The target is NAD(P)H-hydrate epimerase from a Candidatus Woesearchaeota archaeon, possibly a single domain of it. The binder is a 125-residue nanobody.

Target sequence: MIPYVNRRQIAELDRLMVEHFKVSVEMMMEHAGYRIAEFIRKKFPGKKRVLICVGKGNNGGDGISAARHLRNFGYEPVLFLMSPDLTREGLSHLEIARILKVPELTSVEMLKHEIRKADVIIDCLIGYNLKGAPRKDFVGVIKLINQSSKPIVACDVPSGIDTDKGAVHDTYVKATHIIFLSLPKIGCKDFPAEKFVADIGVPKELYSKIGVKPANYFRKSAIIKI

Starting nanobody: EVQLVESGGGLVQPGGSLRLSCAASGVTSSDNLMGWFRQAPGKGREFVATHLIYGGSTRTNYADSVKGRFTISRDNAGNSVYLQMNSLRAEDTAVYYCLFVPPSSSRSGPSLSYWGQGTQVTVSS

This is the structural model for those sequences.
Amino acid sequence: MIPYVNRRQIAELDRLMVEHFKVSVEMMMEHAGYRIAEFIRKKFPGKKRVLICVGKGNNGGDGISAARHLRNFGYEPVLFLMSPDLTREGLSHLEIARILKVPELTSVEMLKHEIRKADVIIDCLIGYNLKGAPRKDFVGVIKLINQSSKPIVACDVPSGIDTDKGAVHDTYVKATHIIFLSLPKIGCKDFPAEKFVADIGVPKELYSKIGVKPANYFRKSAIIKI
Amino acid sequence: EVQLVESGGGLVQPGGSLRLSCAASGVTSSDNLMGWFRQAPGKGREFVATHLIYGGSTRTNYADSVKGRFTISRDNAGNSVYLQMNSLRAEDTAVYYCLFVPPSSSRSGPSLSYWGQGTQVTVSS
């Protein structure tokens, strides 16, 4: 059974992927985006309109990458961008989405409109390395998403959740589904959502370096339910 | 620490040209994004053009409003970015900001973007 990990372990995995195994953040972002889109296709095959809420970090970039793949699967993704300040990798994937004319919006008024139209919302606002409560600008967006009554898929950790301690603050995305990237995070173990883990190409050799038993966890499926 | 020095702004008549320059110091990786954003009075910061170096390849991207009129380029060392602005229009009037974005060292953490202080471009008769 694939083990839950803490913040230190997953941060070390990410560092080793880049520094030791030479798998760049951009390579992992492409893989993560495909897995997120594949999950949507499997879980919501009759749905069409997908609103992706994109934060500033590489969690947001994963969502941007997913939009391209969702479009290829016949969905109608729309990007809500919290900020023009994205990571380099996020900007690279945004360039591709712009070439393909994926709609994007930056105003809260347009966000409210798109929430009403969306069949599924993907939360890519804040990743696993959140320390403390979400910043004020994220709080407003999180509340709007939570009020929607729509399926909400958290990209990795639900935004606002502490990777180690769970729901220790008042504001977090009340996700209906979580798709963890690479390994599940211990702070989400008791979170009341359907939980899944997606392969993003972590070499088996990495696991022992972070205190995880080496295994082919994704041998039968690239996305596993836990 | 990355520092950005912008130059080349000024006053120009409609139909004229300007060339903006931005020199980056403290750059430690060749794989990066540089570019230009602009802010007109009373408006938010608007994307103009980017130049991405990734894996030895380059990619440029332009806002629709400037395609065919503006050209982004870099010097041979990659530490300076230029914006050649031709066929200037009144709506191009703005403060132009240089942007530098280094590659991420991990999937975690916030964006690290470096912005210049801006250079004024005014297109007026």
């Amino acid at each position: 059974m694939i083990p839950y990990v803490n913040r230190r372990q997953i941060a070390e995995l990410d560092r080793l992927m880049v520094e030791h195994f030479k798998v760049s953040v951009e390579m992992m972002m492409e893989h993560a985006g495909y897995r997120i889109a594949e999950f949507i296709r499997k879980k919501f095959p009759g749905k069409k309109r997908v609103l992706i809420c994109v934060g500033k970090g590489n969690n947001g970039g994963d969502g941007i990458s997913a939009a391209r793949h969702l479009r290829n699967f016949g969905y109608e993704p729309v990007l809500f961008l919290m900020s023009p300040d994205l990571t380099r990798e996020g900007l690279s994937h945004l360039e591709i989405a712009r070439i393909l004319k994926v709609p994007e919006l930056t105003s809260v008024e347009m966000l409210k409109h798109e929430i009403r139209k969306a069949d599924v919302i993907i939360d890519c606002l804040i990743g696993y390395n959140l320390k403390g409560a979400p910043r004020k600008d994220f709080v407003g967006v999180i509340k709007l998403i939570n009020q929607s009554s729509k399926p909400i898929v958290a990209c990795d950790v639900p935004s606002g959740i502490d990777t180690d301690k769970g729901a220790v603050h008042d504001t977090y995305v009340k996700a209906t589904h979580i798709i963890f990237l690479s390994l599940p995070k211990i702070g989400c173990k008791d979170f009341p959502a359907e939980k899944f883990v997606a392969d993003i190409g972590v070499p088996k050799e990495l696991y022992s370096k972070i205190g995880v038993k080496p295994a082919n966890y994704f041998r039968k499926s690239a996305i596993i339910k836990i | 620490e990355v520092q950005l020095v912008e130059s080349g702004g000024g006053l120009v008549q409609p139909g004229g040209s300007l060339r903006l320059s931005c020199a980056a110091s403290g750059v430690t990786s060749s794989d990066n994004l540089m570019g230009w954003f602009r802010q007109a009075p009373g408006k938010g910061r608007e994307f103009v053009a980017t130049h991405l170096i990734y894996g030895g390849s380059t990619r440029t991207n332009y806002a629709d409003s400037v395609k065919g009129r503006f050209t982004i380029s870099r010097d041979n060392a990659g530490n300076s970015v230029y914006l050649q602005m031709n066929s200037l229009r009144a709506e191009d009037t703005a403060v132009y900001y240089c942007l530098f974005v280094p590659p991420s060292s991990s999937r975690s953490g916030p964006s690290l973007s470096y912005w210049g202080q801006g250079t004024q471009v005014t297109v007026s008769s």

The target site combines helical residues, including Asp14, Val25, Met28, Arg88 and Glu89, with loop residues such as Lys56, Asn58 and Tyr128. The nanobody's CDR1 and CDR2 loops lie around target Arg88, while CDR3 reaches across to target Asp14.

Every structure and binding outcome here comes from computational prediction, not measurement. Each round mutates the parent, the best design so far. Numbering is sequential along each chain, not by an antibody scheme, and residues belong to the binder unless marked as the target's.

## Round 1

Is the Arg59Lys/Ser105Phe variant predicted to be a stronger binder? No, a far weaker one, so the parent stays.

In CDR2, Arg59 hydrogen-bonds to target Ser92 and forms a salt bridge with target Glu95. Lysine keeps the charge but may not manage both. Phenylalanine adds bulk where CDR3's Ser105 only grazes target Val18 and Val25. The variant has no reliable pose, and either mutation could be responsible.

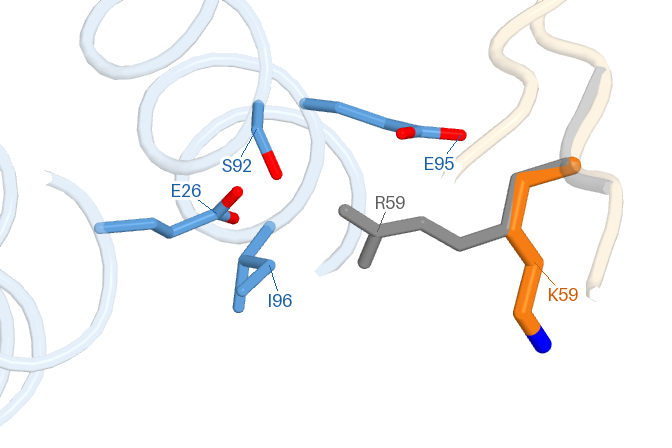
Arg59Lys is laid onto the parent's pose, with the old side chain gray, the new one orange, and target Glu26, Ser92, Glu95 and Ile96 blue. In every panel, a dashed line is a polar contact in that particular model; only those that persist from model to model count as bonds in the text.

## Round 2

Is Tyr54Leu/Ser104Ala predicted to strengthen or weaken binding? It is predicted to weaken it greatly, and is dropped.

Tyr54 in CDR2 rests against target Glu26 and Arg88, while Ser104 in CDR3 hydrogen-bonds to target Asn58 and Glu89. Losing the aromatic ring, the serine hydroxyl or both may explain why the variant cannot be placed with confidence.

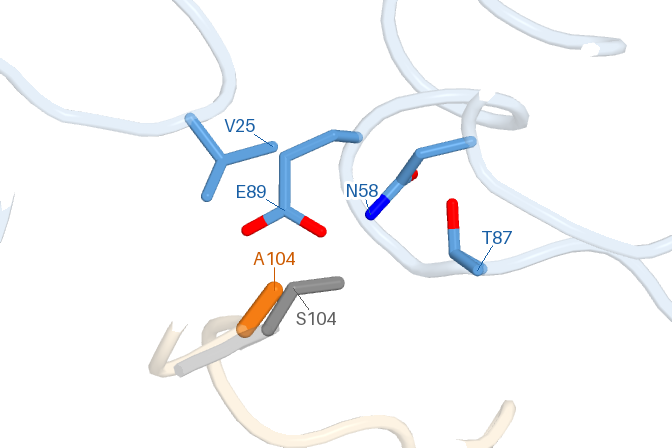
Ser104Ala is shown with target Val25, Asn58, Thr87 and Glu89.

## Round 3

Should the Asn32Ala/Pro102Asp variant bind worse than the parent? Yes, predicted binding is far worse, and neither mutation is kept.

Asn32 in CDR1 and Pro102 in CDR3 only brush target Arg88, and the new pose is uncertain, so contacts do not explain the loss. Proline's rigidity may help shape CDR3.

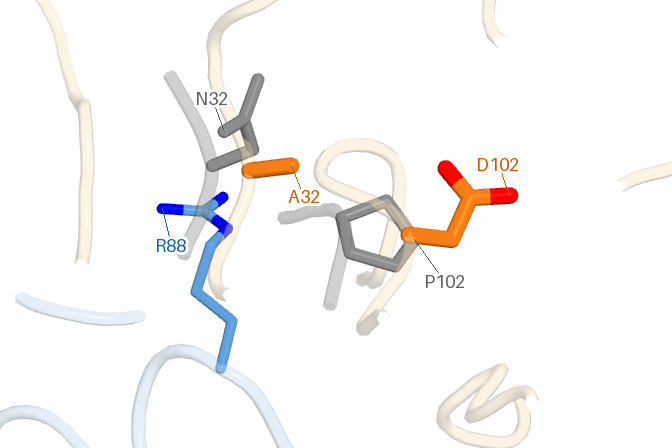
Pro102Asp and Asn32Ala are shown with target Arg88.

## Round 4

Is the Pro103Gln/Ser108Val variant expected to bind more strongly? No, much more weakly, so the parent stands.

In the parent's CDR3, Pro103 lies against target Arg88, and Ser108 against target Tyr128 and Asn129. No dependable pose emerges for the variant. Glutamine may loosen the loop, or branched valine may crowd it.

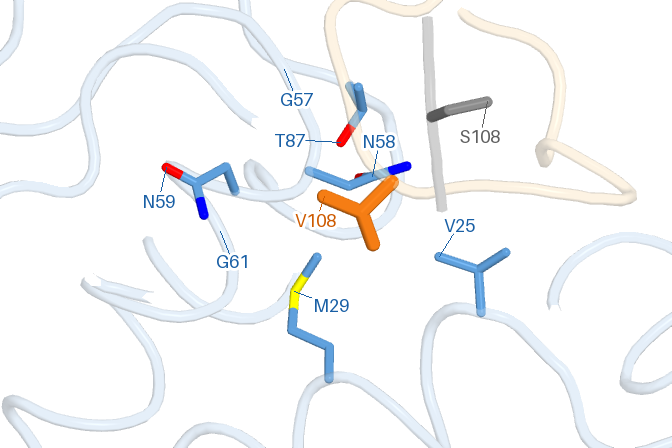
Ser108Val is laid onto the parent's pose, with target residues including Val25, Gly57 and Asn58.

## Round 5

Does Asp31Asn/Arg107Gln strengthen or weaken predicted binding? It weakens it sharply, and is discarded.

Asp31 in CDR1 hardly meets target Arg88. Arg107 in CDR3, however, makes a salt bridge with target Asp14 and leans on target Val25 and Met28. Neutral glutamine cannot supply that charge pair, making it the likelier cause, though the variant's pose is unresolved.

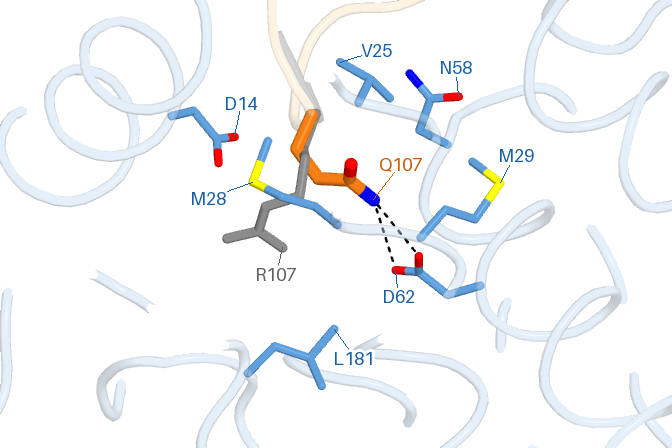
Arg107Gln is shown with target residues including Asp14, Val25 and Met28.

## Round 6

Should Ser108Gly/Pro110Glu bind worse than the parent? No, it is predicted to bind better, and becomes the parent.

Gly108 trades serine's packing against target Tyr128 and Asn129 for a backbone hydrogen bond to that tyrosine. Glu110 skims target Gly57 and Thr87, where proline has no steady contact. Nearby, Arg107 gains hydrogen bonds to target Asp14, Ser182 and the Leu181 backbone. A more flexible CDR3 may seat the arginine better, but neither mutation is tested alone.

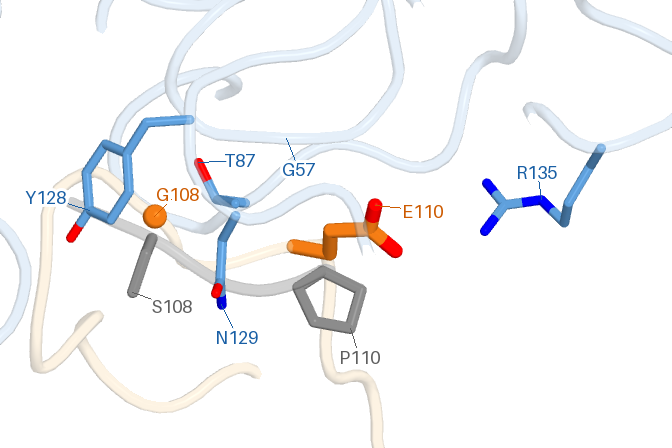
Ser108Gly and Pro110Glu are shown with target Gly57, Thr87, Tyr128, Asn129 and Arg135.

## Round 7

Is Ser104Tyr/Ser105Asn modelled as a stronger binder? No, as a far weaker one, and it is set aside.

Ser104 fits against target Val25 while bonding to target Asn58 and Glu89, whereas Ser105 makes only glancing contacts. The variant has no trustworthy pose. Together with round 2, this suggests that position 104 needs both small size and a hydroxyl.

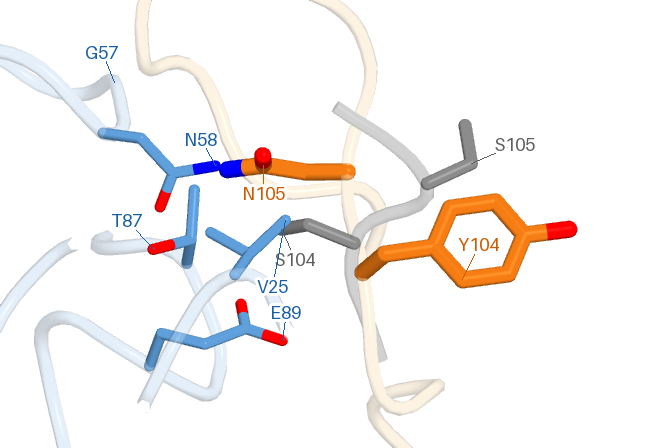
Ser104Tyr and Ser105Asn are laid onto the parent's pose, with target residues including Val25, Asn58 and Glu89.

## Round 8

Is Leu33Ile/Arg107Met predicted to strengthen or weaken binding? It is predicted to weaken it, so the parent remains.

Uncharged Met107 holds no steady contact, losing arginine's salt bridge to target Asp14 and its hydrogen bonds. The binder shifts, taking CDR1 position 33 from the fringe of target Arg88 and Leu91 to that of target Tyr172, Lys174 and Pro192. Gly109 also loses its backbone bond to target Asn58. Arginine probably anchors the pose.

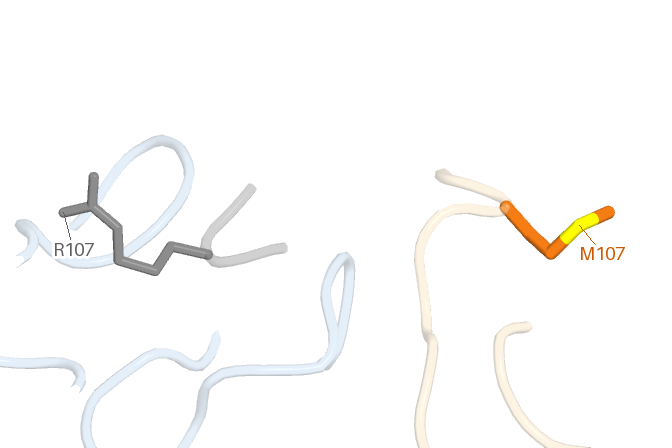
Arg107Met is shown with the old binder laid onto the new pose and no target residue close enough to draw.

## Round 9

Should Thr58Gly/Gly109Ala bind worse than the parent? No, predicted binding improves, and both mutations carry forward.

Position 58 in CDR2 has no steady contact before or after. Ala109 keeps the backbone-to-backbone hydrogen bond with target Asn58, and Ser111 gains one with target Lys56. Alanine may steady CDR3, although the gain cannot be assigned to it alone.

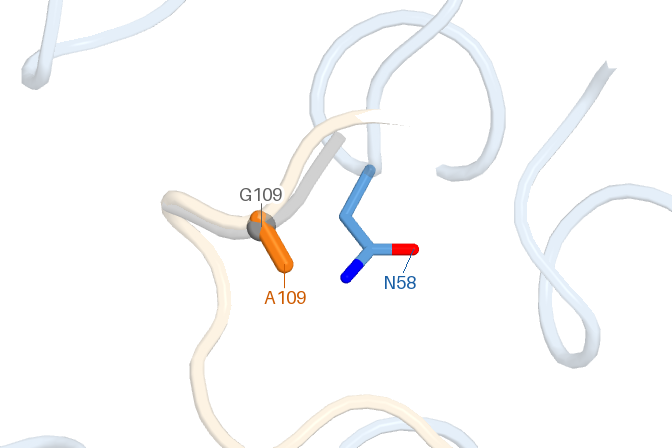
Gly109Ala is shown with target Asn58.

## Round 10

Is Asn32Ser/Ser111Ala predicted to be a stronger binder? Yes, stronger, and it is the new parent.

Ala111 gives up serine's hydrogen bond to the target Asp85 backbone, but keeps its backbone bond to target Lys56 and still nestles against target Lys56, Asp85 and Leu86. The hydroxyl therefore seems dispensable. Position 32 still only grazes target Arg88, but Asp31 gains a backbone hydrogen bond to that residue, while Leu33 loses its packing with target Leu91.

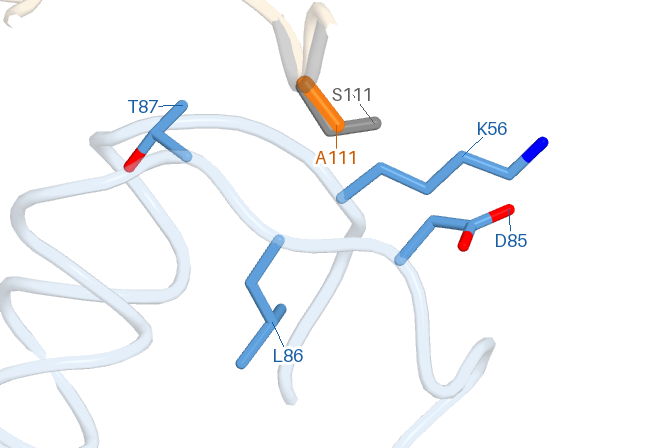
Ser111Ala is shown with target Lys56, Asp85, Leu86 and Thr87.

## Round 11

Does Ser32Thr/Pro102Leu strengthen or weaken computed binding? It weakens it, and is not kept.

Both positions touch target Arg88 lightly before and after. Elsewhere, Tyr54 loses its packing against target Glu26, while gains include a salt bridge from Asp64 to target Lys101. These mixed changes give no clear explanation, though replacing Pro102 again accompanies a loss.

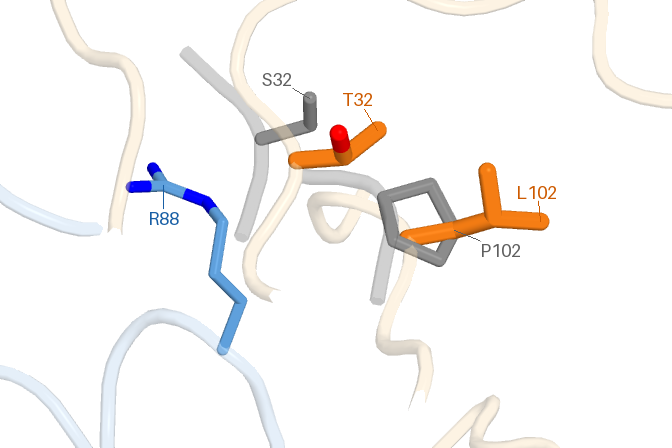
Ser32Thr and Pro102Leu are shown with target Arg88.

## Round 12

Should Arg107Thr/Gly108Pro bind worse than the parent? Yes, it is expected to bind far worse, and is dropped.

Threonine is probably too short, as well as uncharged, to replace arginine's links to target Asp14, Leu181 and Ser182. Proline restricts the backbone where Gly108 bonds to target Tyr128. Either could account for the lack of a reliable pose.

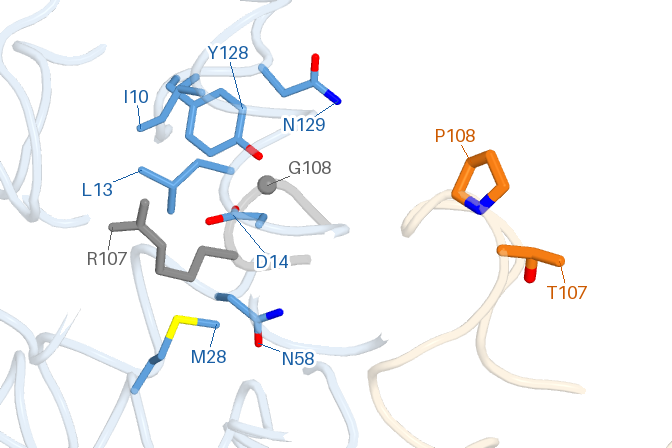
Arg107Thr and Gly108Pro are laid onto the parent's pose, with target residues including Asp14, Met28 and Tyr128.

## Round 13

Is Ile53Leu/Ser105Lys expected to be a stronger binder? Yes, stronger, so it replaces the parent.

Leu53 in CDR2 loses isoleucine's faint contact with target Arg88. Lys105, like serine, only skims target Asp14, Val18 and Val25, and Arg59 loses its hydrogen bond to target Ser92. The contacts do not explain the gain. Lysine might be attracted to target Asp14, but no salt bridge appears.

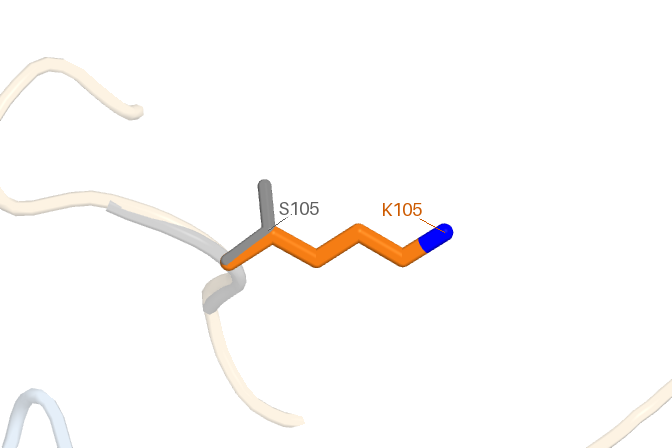
Ser105Lys is shown with no target residue near enough to draw.

## Round 14

Is Leu33Val/Ser106Gly predicted to strengthen or weaken binding? It is predicted to weaken it, leaving the parent in place.

Position 33 switches its packing from target Arg88 to target Leu91. Gly106 keeps the backbone bond to target Asn58 but loses serine's contact with target Asp14. Ser104 no longer rests on target Val25, and Arg107 loses its bond to target Leu181. CDR2 gains contacts, but a looser CDR3 fit may outweigh them.

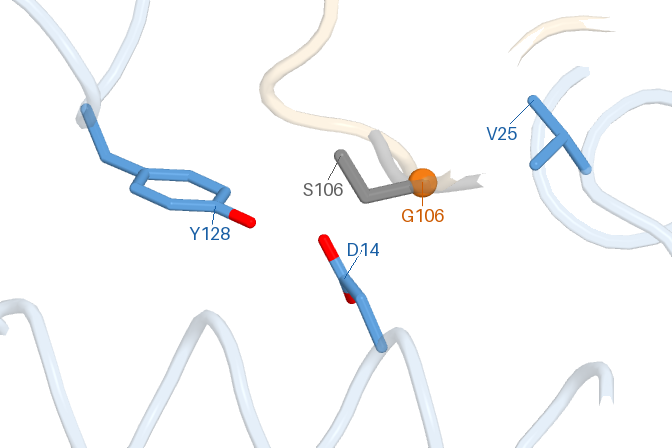
Ser106Gly is shown with target Asp14, Val25 and Tyr128.

## Round 15

Should Leu52Ser/Gly108Ala bind worse than the parent? Yes, predicted binding is worse, and the parent is retained.

Leu52 in CDR2 lies against target Arg88, which the smaller serine scarcely reaches. Ala108 presses on target Tyr128 and Asn129, which this parent's glycine only brushes. Meanwhile, Ser106 loses its packing with target Asp14, and Arg107 its bond to target Leu181. The added methyl may displace CDR3, or the lost leucine may matter more.

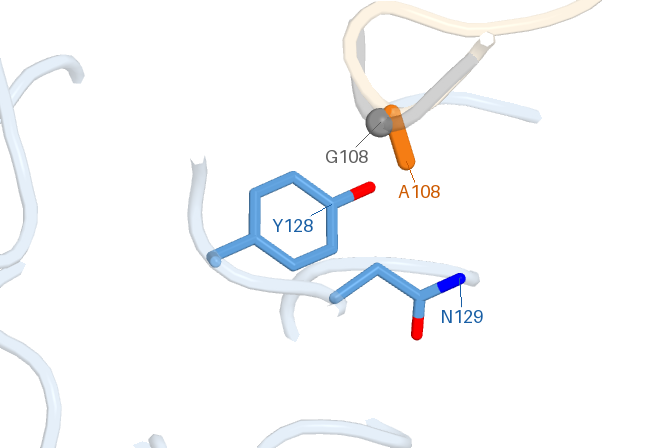
Gly108Ala is shown with target Tyr128 and Asn129.

## What the target wants

The best design overall comes from round 13 and is predicted to bind far better than the start, with a confidently modelled interface. It carries Asn32Ser, Ile53Leu, Thr58Gly, Ser105Lys, Ser108Gly, Gly109Ala, Pro110Glu and Ser111Ala.

Final nanobody: EVQLVESGGGLVQPGGSLRLSCAASGVTSSDSLMGWFRQAPGKGREFVATHLLYGGSGRTNYADSVKGRFTISRDNAGNSVYLQMNSLRAEDTAVYYCLFVPPSKSRGAEALSYWGQGTQVTVSS

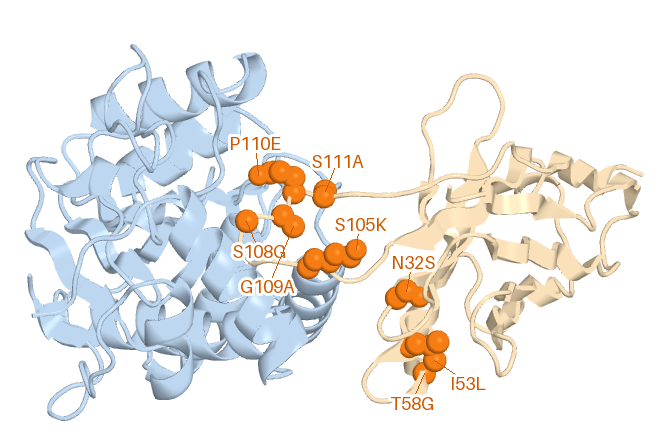
The final complex is shown with the target pale blue, the binder pale orange and side chains that differ from the start as orange spheres.

Because mutations come in pairs, preferences at single positions are inferences. The predictions favor an interface carried by CDR3: long, positive Arg107 pairing with target Asp14, and small, polar Ser104 bonding to target Asn58 and Glu89. Around these they favor Ser106, Gly108 and alanines at 109 and 111, whose backbones bond to target Asn58 and Lys56, respectively. Outside CDR3, they favor keeping Leu33 and Leu52 against target Arg88, and aromatic Tyr54 against target Glu26.

They disfavor replacing Arg107, Ser104 or Pro102, adding bulk at 108, and trimming the side chains at 52 or 106.